User: The target is the PH domain of mouse cytoplasmic tyrosine-protein kinase BMX: KSILEELLLKKSQQKKKMSPNNYKERLFVLTKTSLSYYEYDKMKRGSRKGSIEIKKIRCVEKVNLEEQTPVERQYPFQIVYKDGLLYVYASNEESRCQWLKALQKEIR

The starting antibody Fv, with heavy (HC) and light (LC) chains each numbered sequentially, is: VH: QVQLVQSGAEVKKPGASVKVSCKAFGYTFTRSSMHWVRQAPGQGLEWVGWINPDDGKTRYAQKFQGRVTMTRDTSISTAYMELSRLRSDDTAVYYCARSPFGRLYKSDSWGQGTMVTVSS VL: DIQMTQSPSSVSASVGDRVTIACQASQYINDFLNWYQQRPGKAPQLLIYKADDLESGVPSRFSGSGSGTDFTLTINSLQPEDFATYYCQQVLYAPRTFGGGTKLEIK

Folding the sequences together gives this model.
Amino acid sequence: KSILEELLLKKSQQKKKMSPNNYKERLFVLTKTSLSYYEYDKMKRGSRKGSIEIKKIRCVEKVNLEEQTPVERQYPFQIVYKDGLLYVYASNEESRCQWLKALQKEIR
Amino acid sequence: QVQLVQSGAEVKKPGASVKVSCKAFGYTFTRSSMHWVRQAPGQGLEWVGWINPDDGKTRYAQKFQGRVTMTRDTSISTAYMELSRLRSDDTAVYYCARSPFGRLYKSDSWGQGTMVTVSS
Amino acid sequence: DIQMTQSPSSVSASVGDRVTIACQASQYINDFLNWYQQRPGKAPQLLIYKADDLESGVPSRFSGSGSGTDFTLTINSLQPEDFATYYCQQVLYAPRTFGGGTKLEIK
């Protein structure tokens, strides 16, 4: 059963400085065991594009805006896990704080 | 039914300021962002800026930075755009357009436009 | 700022024709591109968002394609009501720049 579900903007992690930023809108779903994200189009959940076990998440924290940022998504945070990190953009401050609180609770 | 209703046409002299309003109906005002776009007569569309009505955060196109101020009054679901130090090339129709939070791409509702004419 | 180059600037076509309009971004914008239709004296209306997603109520003769920097709007079997000006807009970065427009005129 999901604790929290929301459409968020995910930034792909750049391997090289010159690589273009790759942003994807995803439905993020938090459960007690995992954080998963799915394609989402026209009110319908699509294929799962990734999943991270809660036990592998190291921390979650607010981050500063980059110089070139999505205009409507001014509320970034990051999720640091064993094999990498996710940069995620919420649409407002309340949403960002809600995700931070929920994730911090579940990783404890 | 989402509807954006803008204030009426304005005629201003160079150097003056204009404040255009955009009243929102049919949705929760603080759950969508608001964009302002202008169009000079016979010309294309130009993005002016953006406001988040929930917390008042704004972004403006660089050419308007220092001359434009976007505000809102959440108690009456109304967004405002004020443009100061007007010049003749600010003559345009000014539109408001909303984008729902969580649907990054959708400017799916536009106001009817407000003609601002700047002449001496 | 990201520049949006739209071509052609105008096109003459007949009812029933197929028309394509191109839009090119100066930087990678993934699929963050919208298409709008504007009739004279009216506000723009959203046709396509996310490069290829058709807005509710828009006829299926309209379609979008592309990703990255190159995008296309296609109108199959033109109808009399389709004669208007069309704009692309990148919607990823501020300023949310528009293409210069394509005026579609009856032949």

Expert: All structures and binding effects described here are predicted, not measured.

User: What does LC N30->Y do in the first round?

Expert: Predicted affinity is far lower. In CDR-L1, LC N30 hydrogen-bonds to the backbone of target Y23. The tyrosine variant has no reliable placement on the target, but a plausible reading is that a bulky ring cannot reproduce the short amide's bond. The start remains the running best.

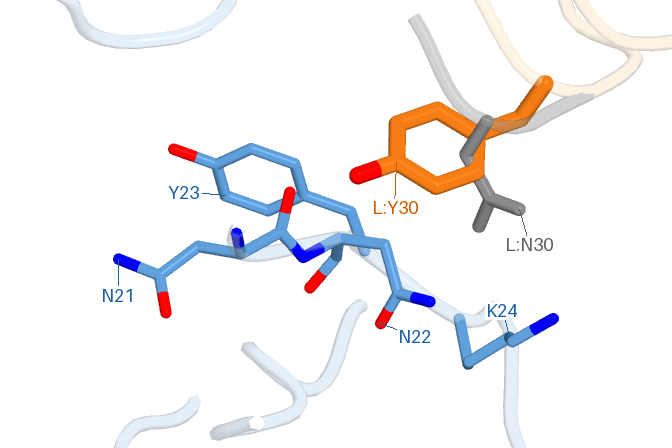
LC N30->Y beside target N21 to K24, with the old side chain gray, the new one orange and target residues blue. Each close-up shows one of several predicted models, with close polar atoms joined by dashes; the text goes by what most predictions agree on, which may be fewer bonds.

User: How about HC R59->K?

Expert: Computed binding holds about level, so arginine stays. This CDR-H2 residue hydrogen-bonds to target T69 and rests against target Q74, whereas lysine only grazes both. HC W47 also loses contact with target V71. These contacts seem to matter little here.

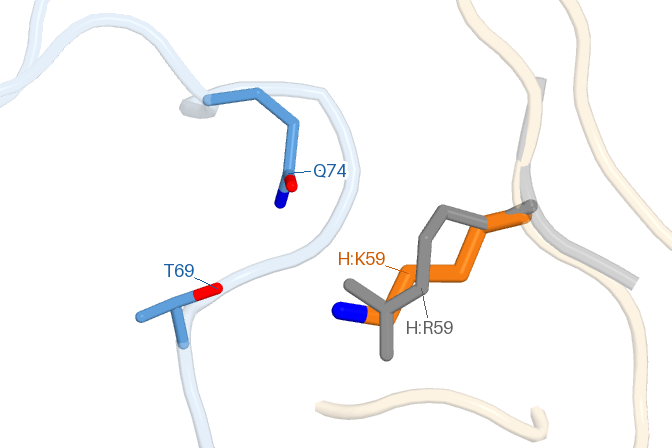
HC R59->K with target T69 and Q74.

User: And LC Y49->T?

Expert: Predicted affinity is essentially unchanged, and the substitution is not kept. Neither residue makes a lasting target contact from this framework position, which fits the result.

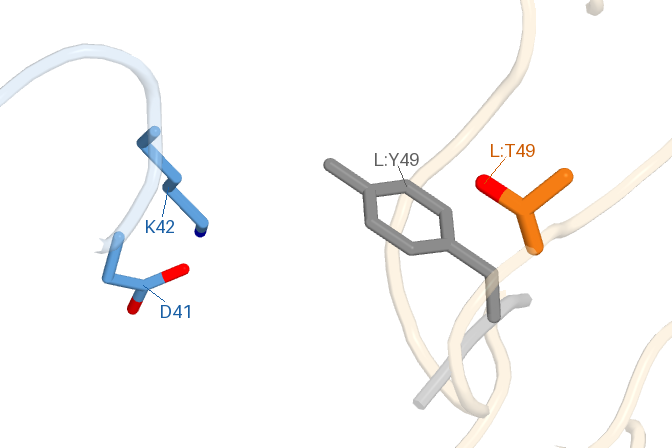
LC Y49->T with target D41 and K42.

User: What happens with LC F32->I?

Expert: The variant is predicted to bind worse and is dropped. The CDR-L1 phenylalanine lies against target L9 and Y23, while the isoleucine complex is too uncertain to read. Isoleucine is also hydrophobic, but its branched shape probably replaces a flat ring poorly.

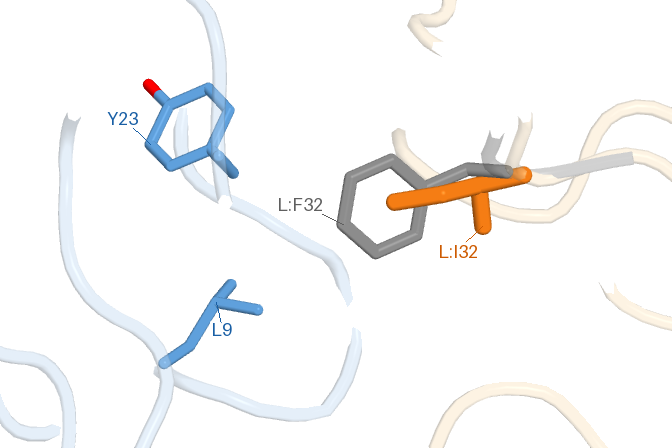
LC F32->I with target L9 and Y23.

User: What about LC A94->Y?

Expert: The modelled interaction gets weaker, so alanine stays. Its methyl group in CDR-L3 sits against target V71. There may be too little room for a ring, though the variant gives no dependable structure to check.

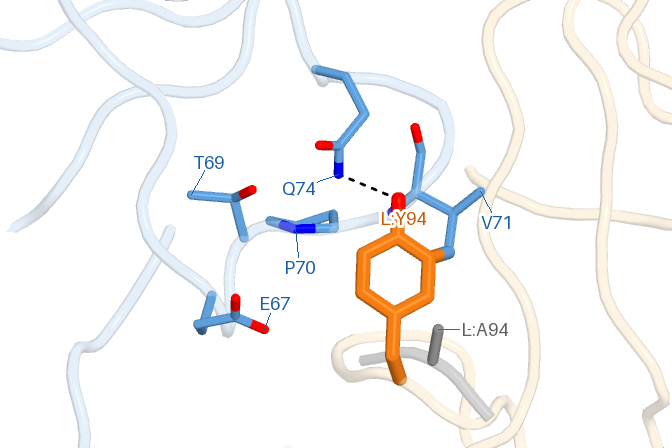
LC A94->Y with target T69, P70, V71 and Q74.

User: Suppose HC K57->E, LC N30->Y and LC Y49->Q come together?

Expert: Computed binding goes down sharply, and none is kept. HC K57 in CDR-H2 lies along target Q74 and Y75, and glutamate shortens it and reverses its charge. LC Y49 has no stable contact to lose. The new contacts are uncertain, but LC N30->Y is very damaging alone and could account for the drop.

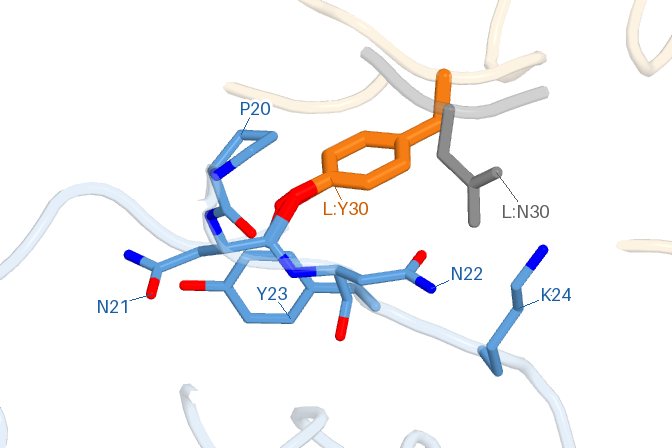
LC N30->Y with target P20 to K24.

User: How does HC N52->S fare?

Expert: It is predicted to bind about as well, leaving the running best in place. The CDR-H2 asparagine hydrogen-bonds to target Y75, which the shorter serine hardly reaches. That bond appears dispensable, perhaps because HC D55 also bonds to the same tyrosine.

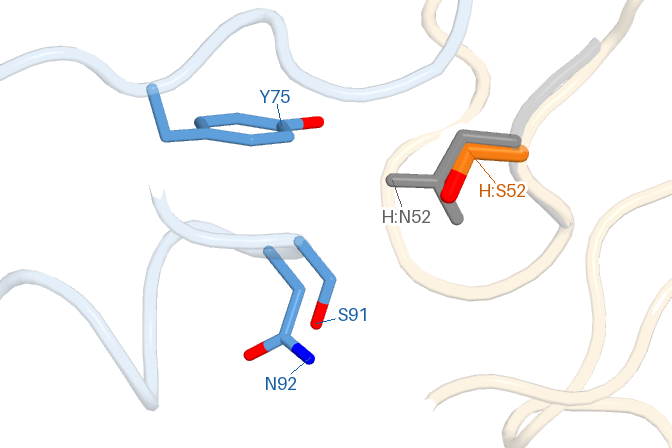
HC N52->S with target Y75, S91 and N92.

User: What of HC W50->N, HC Y105->R and LC F32->Y in one round?

Expert: Predicted affinity is much lower, so the set is discarded. Three aromatic contacts change at once: HC W50 in CDR-H2 against target V71, E72 and Q74, HC Y105 in CDR-H3 against target E25, and LC F32 against target L9 and Y23. Disrupted packing is a reasonable guess, but the variant cannot be placed reliably, and no single substitution can be blamed.

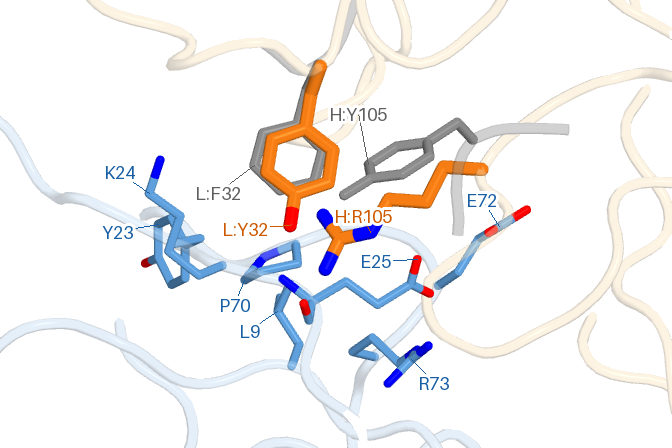
HC Y105->R and LC F32->Y, laid onto the earlier design's pose, with target L9, Y23, E25 and E72.

User: And LC F32->M?

Expert: The modelled interaction gets much weaker, and phenylalanine stays. Where methionine would sit is unresolved. With both a flexible and a branched replacement faring worse, target L9 and Y23 seem to favor a ring over hydrophobicity alone.

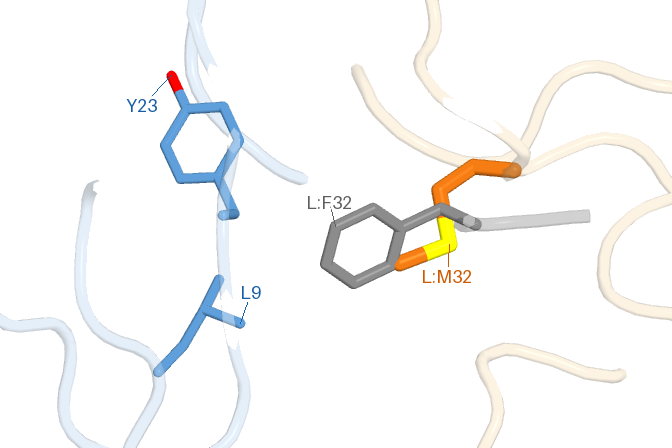
LC F32->M with target L9 and Y23.

User: What about HC F101->Y, LC Y93->F and LC R96->L together?

Expert: Predicted affinity is far higher, and this becomes the running best. In CDR-H3, HC F101 only brushes target S91 and N92, whereas tyrosine settles against both. In CDR-L3, LC F93 keeps the old contacts with target Y23, Q68 and T69 and adds P70. LC L96 still touches target V71 but gives up arginine's salt bridge to target E72.

Nearby, the HC G102 backbone gains a hydrogen bond to target S91, HC Y105 shifts from target E25 to E72, and HC R59 loses its bond to target T69. Less polar side chains may suit target P70 and V71, but the credit belongs to the three substitutions jointly.

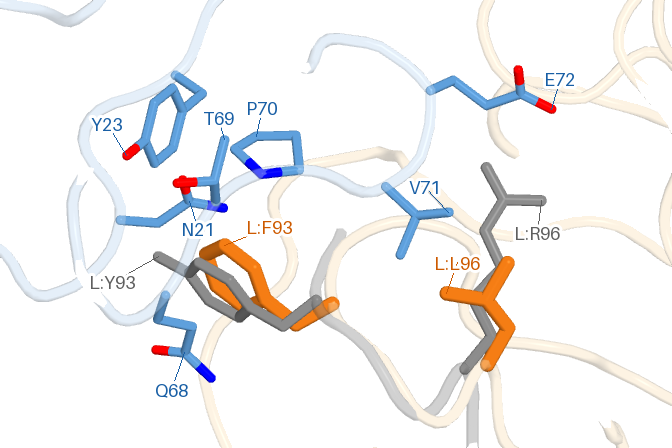
LC Y93->F and LC R96->L with target Y23 and Q68 to E72.

User: On that background, what does HC L104->I do?

Expert: Computed binding hardly moves, so leucine stays. It skims target L9, E25 and R73 from CDR-H3, while isoleucine skims only E25, and LC F93 picks up target N21. Such light contact probably makes the branching unimportant.

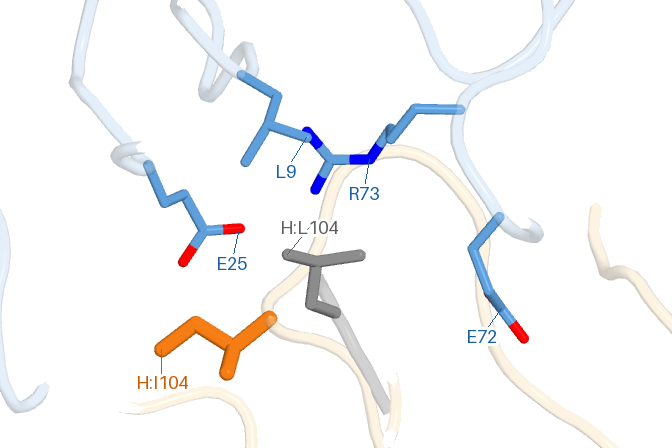
HC L104->I with target L9, E25, E72 and R73.

User: How about LC A94->N?

Expert: This variant is predicted to bind better and becomes the running best. Both residues only graze target V71 in this background, so the local contact does not explain the gain. Elsewhere, HC R103 gains a salt bridge to target E25, and HC W50 trades a hydrogen bond with target E72 for packing. Asparagine, smaller than the earlier tyrosine, may act indirectly.

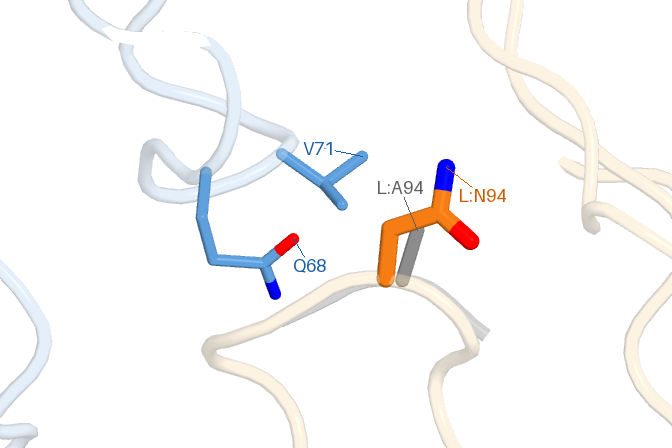
LC A94->N with target Q68 and V71.

User: What happens with HC S99->N?

Expert: Predicted affinity is about the same, and serine is retained. Both hydrogen-bond from CDR-H3 to target E72. Asparagine also presses against that glutamate, but any benefit may be offset by lost packing between HC W50 and target E72, HC Y101 and target S91, and LC K50 and target E25.

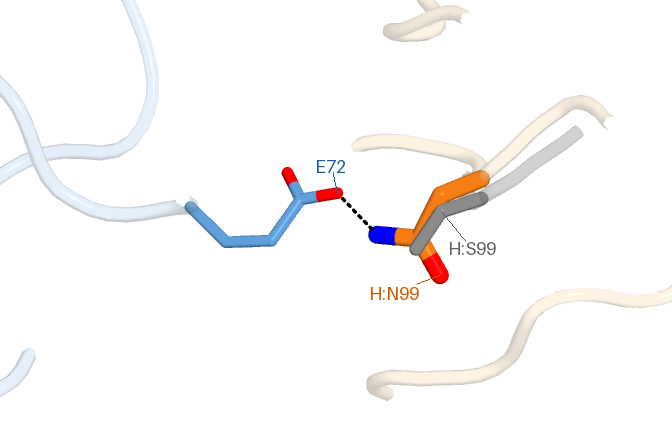
HC S99->N with target E72.

User: And HC S99->D?

Expert: Computed binding goes down, so serine stays again. Aspartate replaces the hydrogen bond with a negative charge against target E72, and LC K50 loses contact with target E25. Since the similarly sized asparagine is tolerated, repulsion is a likelier cause than crowding.

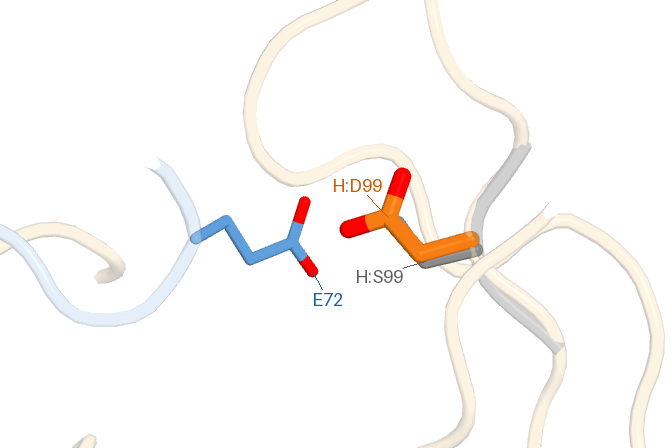
HC S99->D with target E72.

User: What comes of combining HC R59->F, LC D53->L and LC L92->T?

Expert: The combination is predicted to bind far worse and is set aside. In the running best, HC R59 hydrogen-bonds to target Q74. LC D53 in CDR-L2 forms a salt bridge with target K42, although it lies near the like-charged target D41. LC L92 in CDR-L3 rests on target P70 and bonds backbone to backbone with target V71. The substitutions remove polar partners and shrink a hydrophobic side chain, but without a trustworthy structure or single variants, their effects cannot be separated.

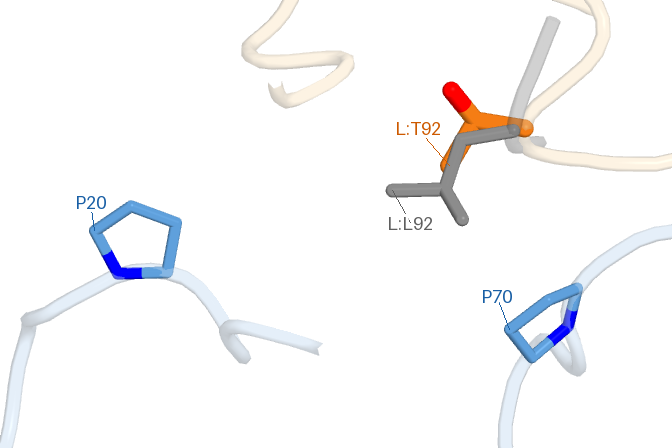
LC L92->T with target P20 and P70.

User: What does HC Y105->G do?

Expert: The modelled interaction gets stronger, making this the running best. Tyrosine leans against target E72, whereas glycine hydrogen-bonds to it through the backbone. Removing the side chain plausibly lets CDR-H3 bring its main chain closer to the carboxylate.

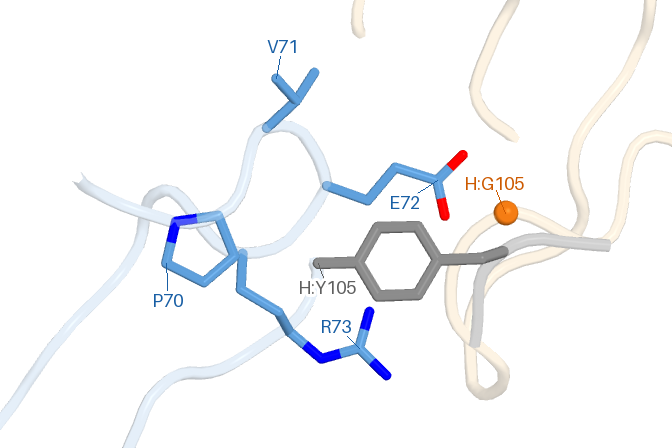
HC Y105->G with target P70 to R73.

User: Which design ranks highest overall, and what does this target want?

Expert: The best design is: VH: QVQLVQSGAEVKKPGASVKVSCKAFGYTFTRSSMHWVRQAPGQGLEWVGWINPDDGKTRYAQKFQGRVTMTRDTSISTAYMELSRLRSDDTAVYYCARSPYGRLGKSDSWGQGTMVTVSS VL: DIQMTQSPSSVSASVGDRVTIACQASQYINDFLNWYQQRPGKAPQLLIYKADDLESGVPSRFSGSGSGTDFTLTINSLQPEDFATYYCQQVLFNPLTFGGGTKLEIK

It carries HC F101->Y, HC Y105->G, LC Y93->F, LC A94->N and LC R96->L. Its predicted affinity is far higher than the start's, and its interface is modelled with confidence.

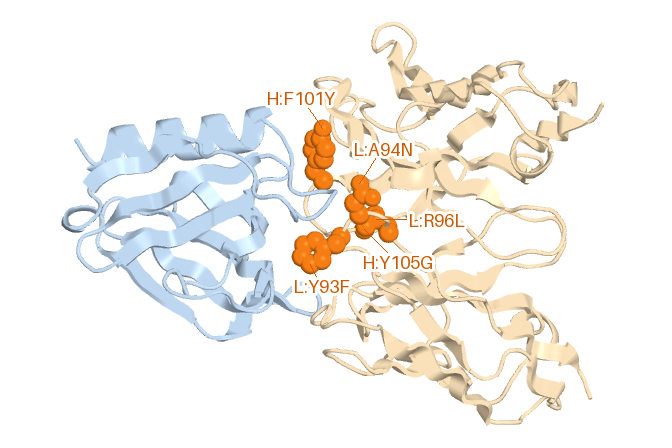
The whole final complex, with the target pale blue, the binder pale orange and side chains that differ from the start as orange spheres.

The predictions favor hydrophobic packing around target P70 and V71, supplied by LC L92, F93 and L96 and HC W47 and W50. Beside target E72 they favor neutral hydrogen-bond donors: HC H35, serine or asparagine at HC 99, and the backbone of HC G105. Around target Y23, they prefer the small amide of LC N30 and the ring of LC F32, while asparagine ranks best of the residues tried at LC 94.

HC Y101 covers target S91 and N92, and salt bridges link HC R31 to target E94, HC R103 and LC K50 to target E25, and LC D52 and D53 to target K42, though none of these is tested alone. The predictions argue against tyrosine at LC 30 or LC 94, aliphatic replacements at LC 32, and a negative charge at HC 99.